# A nanobody against a bacterial PASTA domain-containing protein

The nanobody covered a surface of this bacterial PASTA domain-containing protein where a helix lay beside a strand. The strand presented glutamates and an exposed backbone edge, with phenylalanines nearby. Every structure and binding effect described here came from computation, not from experiment.

Target sequence: MKVTVNKTEIEIFQGATVGDAIRAYYSFHGQRVPSPLPEAEDAYGNRVAHDGALTEGSRLTVNVSFPD

Starting nanobody: EVQLLESGGGLVQPGGSLRLSCAASGFTSSNFIPSWVRQAPGKGPEWVSGINGRGGRIYYADSVQGRFTISRDNSKNTLYLQMNSLRAEDTAVYYCARFRVRPKGESSSDDGSGSRGQGTLVTVSS

The two are predicted to dock like this:
Amino acid sequence: MKVTVNKTEIEIFQGATVGDAIRAYYSFHGQRVPSPLPEAEDAYGNRVAHDGALTEGSRLTVNVSFPD
Amino acid sequence: EVQLLESGGGLVQPGGSLRLSCAASGFTSSNFIPSWVRQAPGKGPEWVSGINGRGGRIYYADSVQGRFTISRDNSKNTLYLQMNSLRAEDTAVYYCARFRVRPKGESSSDDGSGSRGQGTLVTVSS
């Protein structure tokens, strides 16, 4: 299943949640996963729950910054 | 072509320990996060732990923090999960997986591979 977090494409397991995509985004960037997770928005700007299910092609935005 | 082969599961009493192994090619690529995912009966899959291929940063789910240790042996292309202080709620099929990440421009070197192996069953029961 392919999803996008802040324009980064992540291929992740079926049944993953919004929180899993955020955790993978942090982990790829070599950052400690925060607790609590930052808020996420869908492609329409709606806040989405961390335990919400992902679908193929989900696009998420999280308000974080770290070096690339 | 790419194979993920999990082993080491079994029946263990609460408080016991097991070590899972996963043999796979490609764990050294910086675009992957080698990981363990588990699925308990009647539940959705849970990302248990992962190790970043770029800098070795380790992730653990809160449910296993302090009890499980992920490691890898690059000379053997093997990912390990040491599970200690096992509980009944750890009962699941455990899968080795690798998450592919593409921050910019596509790498085509591994688009066709599956994302997990067949799994190894861990049963924690008295």

Residues are numbered sequentially along each chain, without an antibody scheme.

At the outset, the binder's CDR3 paired backbones with target Glu9 and Glu11. Its framework residues Val37, Pro45 and Trp47 gathered around target Phe13, while CDR1 and CDR2 met the helix near target Phe28. Each step changed the best design so far, called the reference.

## Step 1: R102G

With R102G in CDR3, the nanobody was predicted to bind far worse. Binder Arg102 had held target Glu9 through backbone pairing, packing and a salt bridge, and the variant had no reliable pose. Glycine removed the charge and probably loosened the paired backbone.

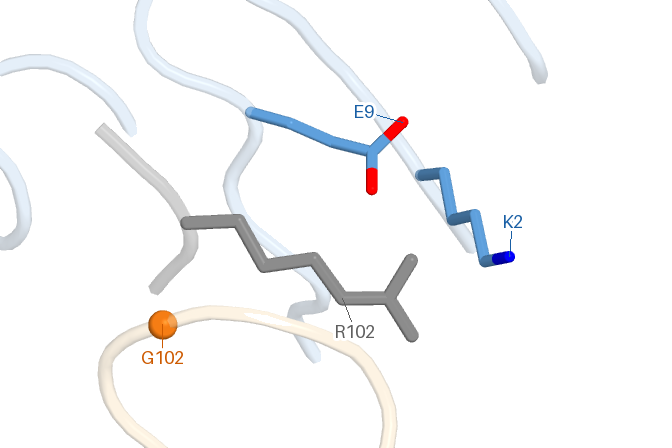
R102G overlaid on the earlier pose near target Lys2 and Glu9, with the old side chain gray, the new residue orange and target residues blue. Here and below, any dashes link polar atoms that lie close in one sampled model; the text goes by what most predictions agree on, which may be fewer bonds.

## Step 2: I33E and P103S

Pairing I33E in CDR1 with P103S in CDR3 gave much weaker predicted binding. Both original residues had rested on target Phe28, the isoleucine also on Ala24 and Ser27. The variant could not be placed with confidence, perhaps because polar groups suited this largely nonpolar patch poorly.

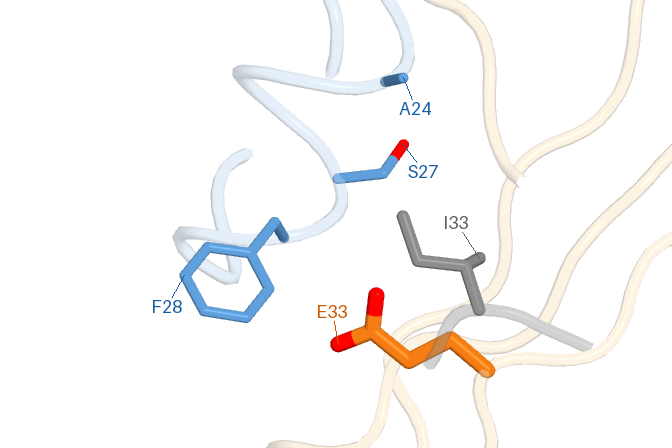
I33E overlaid on the earlier pose beside target Ala24, Ser27 and Phe28.

## Step 3: K104E

The CDR3 variant K104E was predicted to bind more tightly and became the reference. Binder Lys104 had lacked a lasting contact, whereas glutamate lay against target Lys7 and paired with its backbone. Reversing the charge plausibly eased the approach to that lysine.

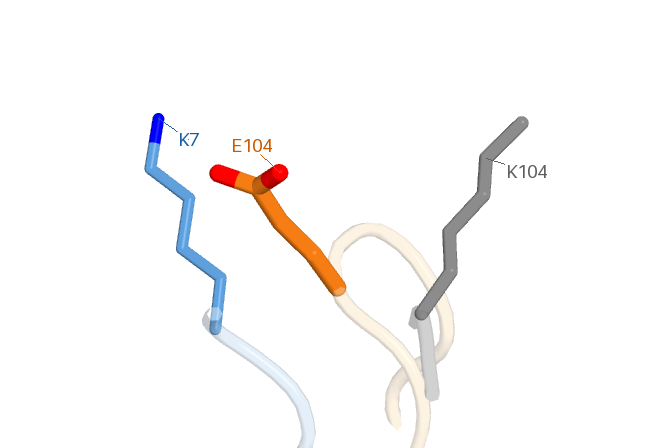
K104E beside target Lys7.

## Step 4: F99L and V101A

F99L and V101A, both in CDR3, improved predicted binding and were kept. Binder Leu99 retained target Ile12 and Phe13 and added Phe28, while binder Ala101 kept Phe28 but left Ile10. Binder Glu104 gained a salt bridge to target Arg59, and binder Ser113 a hydrogen bond to target Glu11, although some helix contacts lapsed. Smaller side chains may have let the loop settle differently.

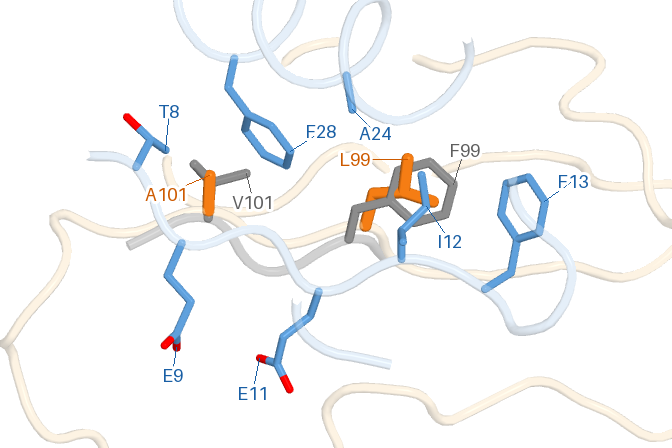
F99L and V101A among target Glu11, Ile12, Phe13 and Phe28.

## Step 5: N31R and R102K

The design carrying N31R in CDR1 and R102K was predicted to bind better, making it the new reference. Binder position 31 only grazed target Phe28 before and after. Binder Lys102 preserved the contacts with target Glu9 without arginine's closeness to target Lys2, while Ser113 lost its hydrogen bond. Reduced repulsion may have helped, but neither change was tested alone.

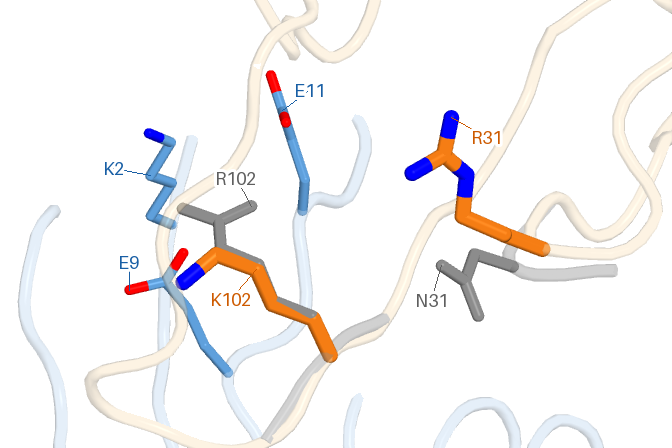
R102K and N31R, with target Lys2, Glu9 and Glu11.

## Step 6: E104D

E104D weakened predicted binding. Binder Glu104 had paired with target Lys7 and bridged to target Arg59, but aspartate merely brushed Lys7. Since the charge was unchanged, side-chain length appeared to matter.

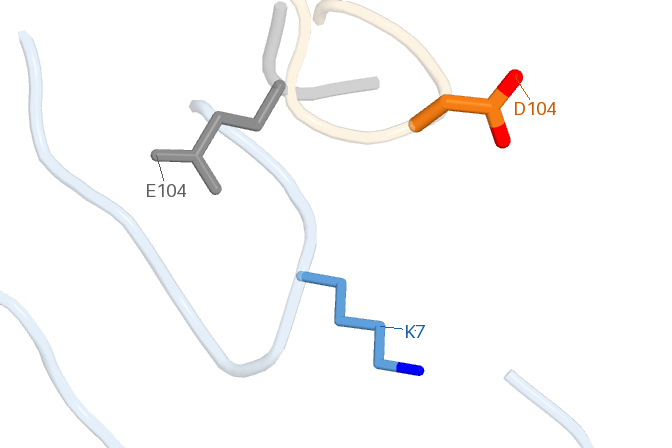
E104D near target Lys7, with the old binder overlaid on the new pose.

## Step 7: L99H and R100D

After the CDR3 changes L99H and R100D, the nanobody was predicted to bind far more weakly. Histidine kept leucine's contact with target Ile12 and added Phe13. Aspartate retained arginine's backbone bond to target Glu11 but lost the salt bridge. An acid facing an acid, or a polar ring among nonpolar residues, could have been responsible.

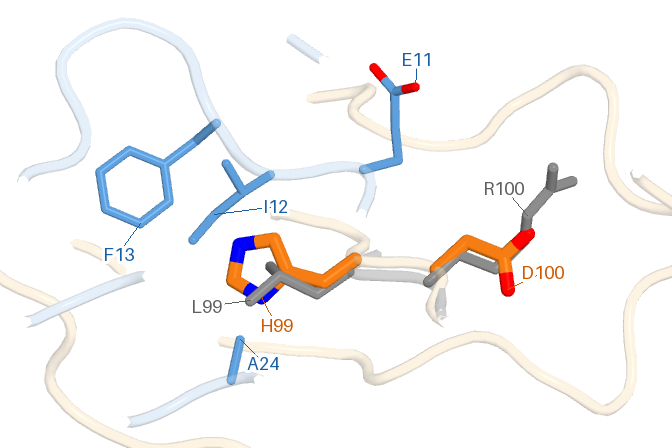
L99H and R100D beside target Glu11, Ile12 and Phe13.

## Step 8: Y59E and A101W

Y59E in CDR2, together with A101W, made predicted binding much worse. Binder Tyr59 had lain against target Arg23 and Val33, and binder Ala101 against target Phe28. No dependable pose remained, possibly through lost aromatic packing or crowding by tryptophan.

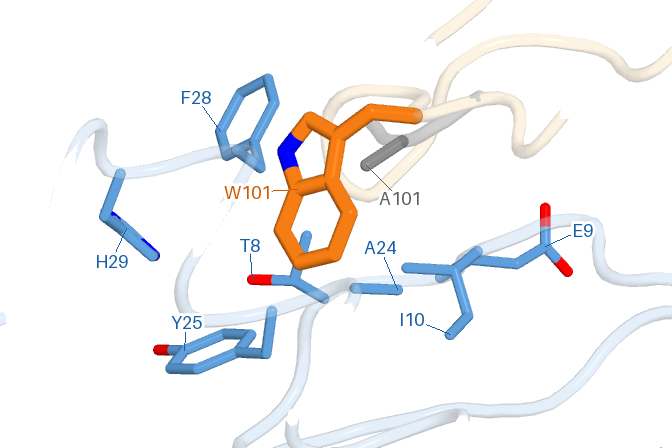
A101W among target Ile10, Tyr25, Phe28 and His29.

## Step 9: A101R and K102R

A101R with K102R was predicted to bind far worse. Binder Arg101 touched target Thr8 as well as Phe28. Binder Arg102 approached target Lys2 and bridged to Glu11 instead of Glu9. Binder Glu104 lost its bonds to target Lys7 and Arg59, suggesting that the larger residues displaced the loop.

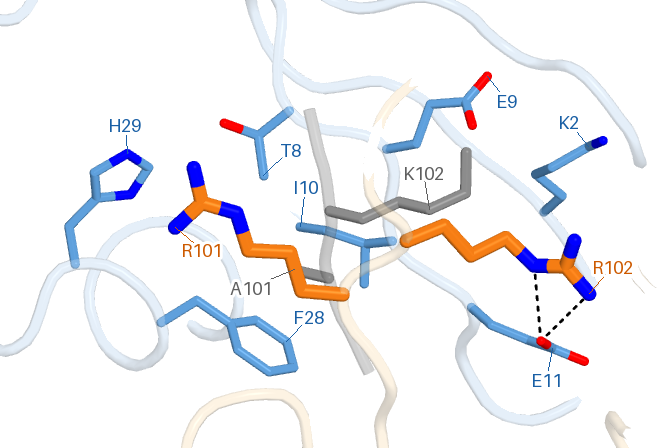
K102R and A101R with target Lys2, Thr8, Glu9, Glu11 and Phe28.

## Step 10: I33D and G112L

Combining I33D with G112L in CDR3 sharply weakened predicted binding. Aspartate gave up isoleucine's packing on target Ser27 and Phe28, and leucine lost glycine's faint contact with target Glu11. As in step 2, an acid probably suited the helix face poorly, though it again came with another change.

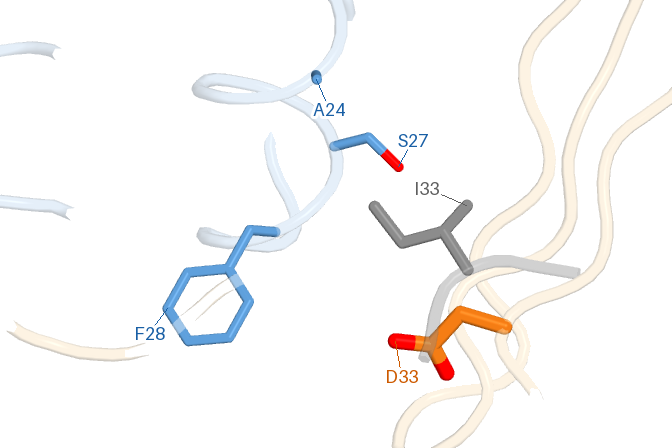
I33D beside target Ala24, Ser27 and Phe28.

## Step 11: Y59I and R100M

The variant with Y59I and R100M was predicted to bind more weakly. Isoleucine kept tyrosine's partners, target Arg23 and Val33, and added Ser27. Methionine preserved the backbone bond to target Glu11 but replaced the salt bridge with packing. The added contacts apparently did not repay the loss of the ring, the charge or both.

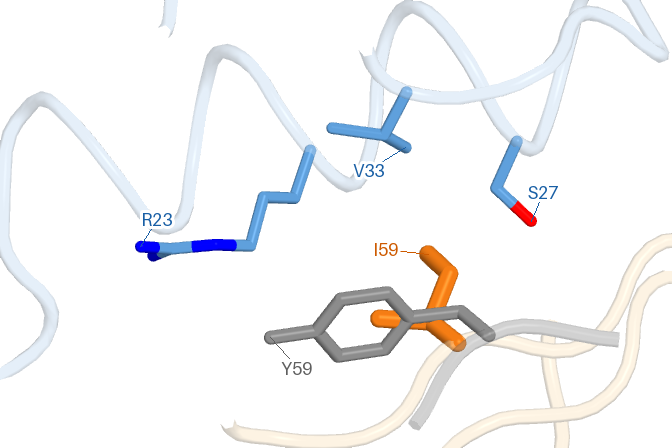
Y59I with target Arg23, Ser27 and Val33.

## Step 12: S108D and S113G

S108D and S113G in CDR3 left predicted binding about the same, so the reference stood. Binder position 108, previously unengaged, gained a salt bridge to target Lys2 but sat near the like-charged Glu9. Binder position 113 lost a backbone hydrogen bond to target Glu11. These effects may have cancelled.

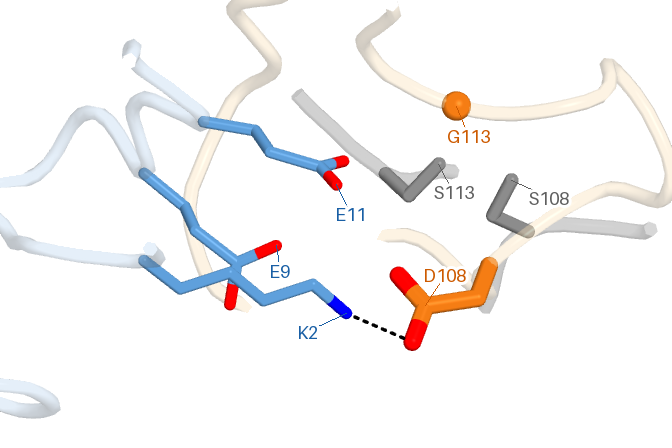
S108D and S113G near target Lys2, Glu9 and Glu11.

## Step 13: Y59K

With Y59K alone, the nanobody was predicted to bind much worse. Lysine lost tyrosine's contact with target Val33 and put a positive charge against target Arg23. Binder Asn52 and Arg57 lost their hydrogen bonds to target Ser27 and Gly30, as though repulsion had unsettled CDR2.

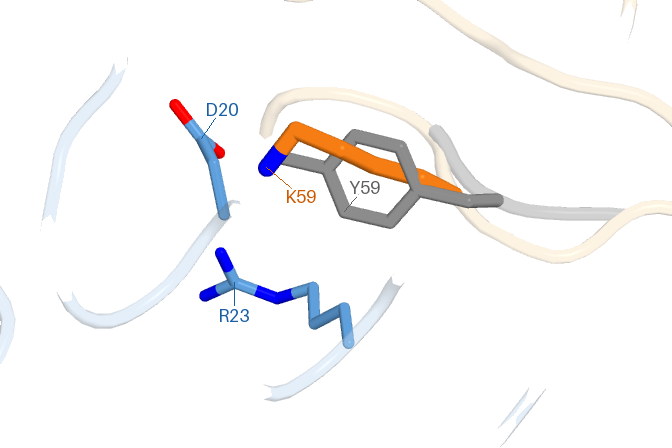
Y59K near target Asp20 and Arg23, with the old binder overlaid on the new pose.

## Step 14: Y59D and E104W

Predicted binding fell steeply with Y59D and E104W. The changes removed both the ring that met target Arg23 and Val33 and the acid that engaged target Lys7 and Arg59. No trustworthy pose emerged, and either loss could have contributed.

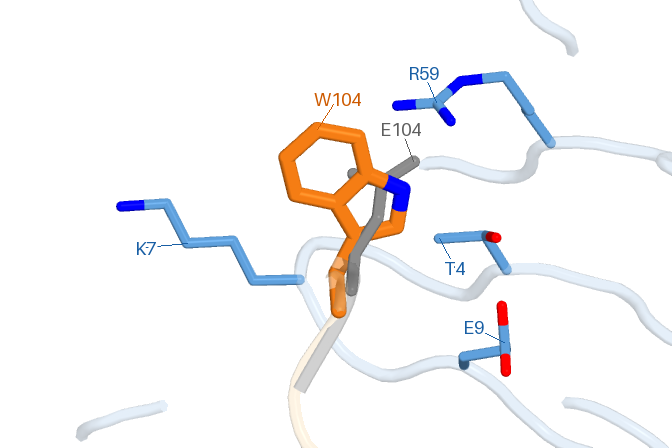
E104W among target Thr4, Lys7, Glu9 and Arg59.

## Step 15: N52L and R57Y

N52L and R57Y in CDR2 gave a design predicted to bind worse. Binder Asn52 had hydrogen-bonded to the target backbone at Ser27 and Phe28, and binder Arg57 at Gly30. Their replacements only leaned on target Ser27 and Arg32, which seemed a poor exchange for those bonds.

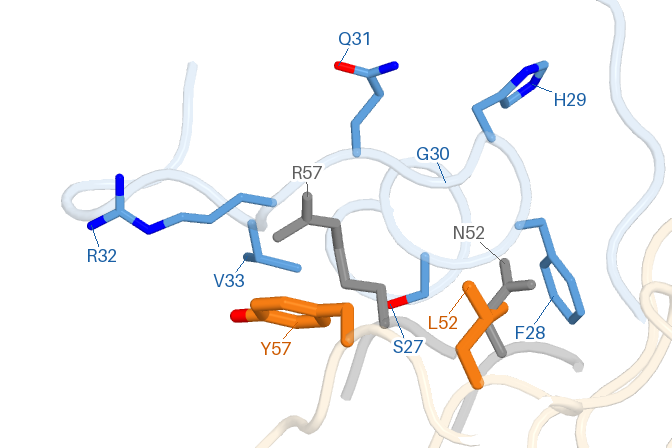
R57Y and N52L along target Ser27 through Val33.

## Step 16: Y59A and R100H

Y59A with R100H was predicted to bind far more weakly. Alanine still touched target Val33 but no longer Arg23. Histidine kept the backbone pairing with target Glu11, with a hydrogen bond in place of the salt bridge. Reduced packing and weaker charge attraction were both plausible causes.

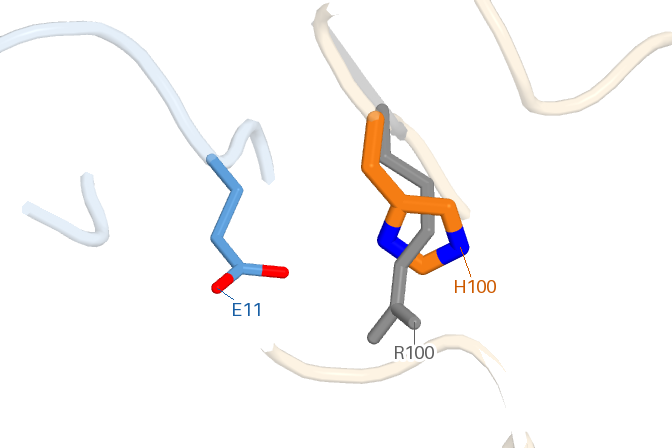
R100H beside target Glu11.

## Step 17: F32D and G114A

With F32D in CDR1 and G114A in CDR3, the nanobody was predicted to bind more tightly, and both changes were kept. Binder position 32 had no persistent target contact in either form, and alanine lost glycine's backbone hydrogen bond to target Glu11. The contacts did not explain the gain.

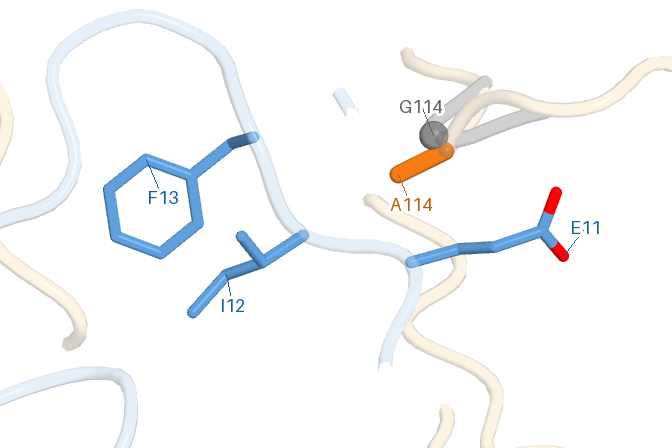
G114A near target Glu11, Ile12 and Phe13.

## The combined changes

The best design carried N31R, F32D, F99L, V101A, R102K, K104E and G114A. It was predicted to bind far better than the starting nanobody, with a confidently modelled interface.

Final sequence: EVQLLESGGGLVQPGGSLRLSCAASGFTSSRDIPSWVRQAPGKGPEWVSGINGRGGRIYYADSVQGRFTISRDNSKNTLYLQMNSLRAEDTAVYYCARLRAKPEGESSSDDGSASRGQGTLVTVSS

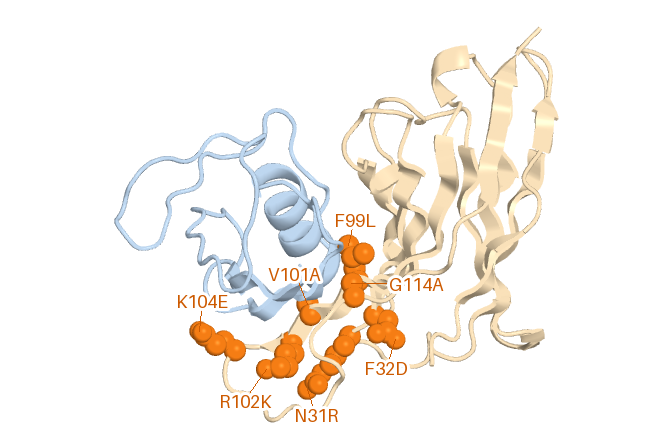
The final complex, with the target pale blue, the binder pale orange and the changed side chains as orange spheres.

## What this target wants from a binder

Along the target strand, the predictions favored backbone pairing supported by complementary charges. That meant arginine at binder position 100 opposite target Glu11, lysine at 102 opposite Glu9, and glutamate at 104, beside target Lys7 and long enough to reach Arg59. Leucine at binder position 99 and alanine at 101, favored as a pair, met target Ile12 and Phe28.

Around the helix, they favored binder Ile33 against target Phe28, binder Tyr59 against target Arg23 and Val33, and the binder's hydrogen-bond donors Asn52 and Arg57 facing the target backbone. The framework residues around target Phe13 stayed in contact but were never varied.

The clearest things to avoid in the binder, each tested alone, were glycine at 102, lysine at 59, and lysine or aspartate at 104. With less certainty, paired changes argued against acids at 33 or 59, histidine at 99, bulky residues at 101, and giving up Arg100 or the CDR2 hydrogen bonds.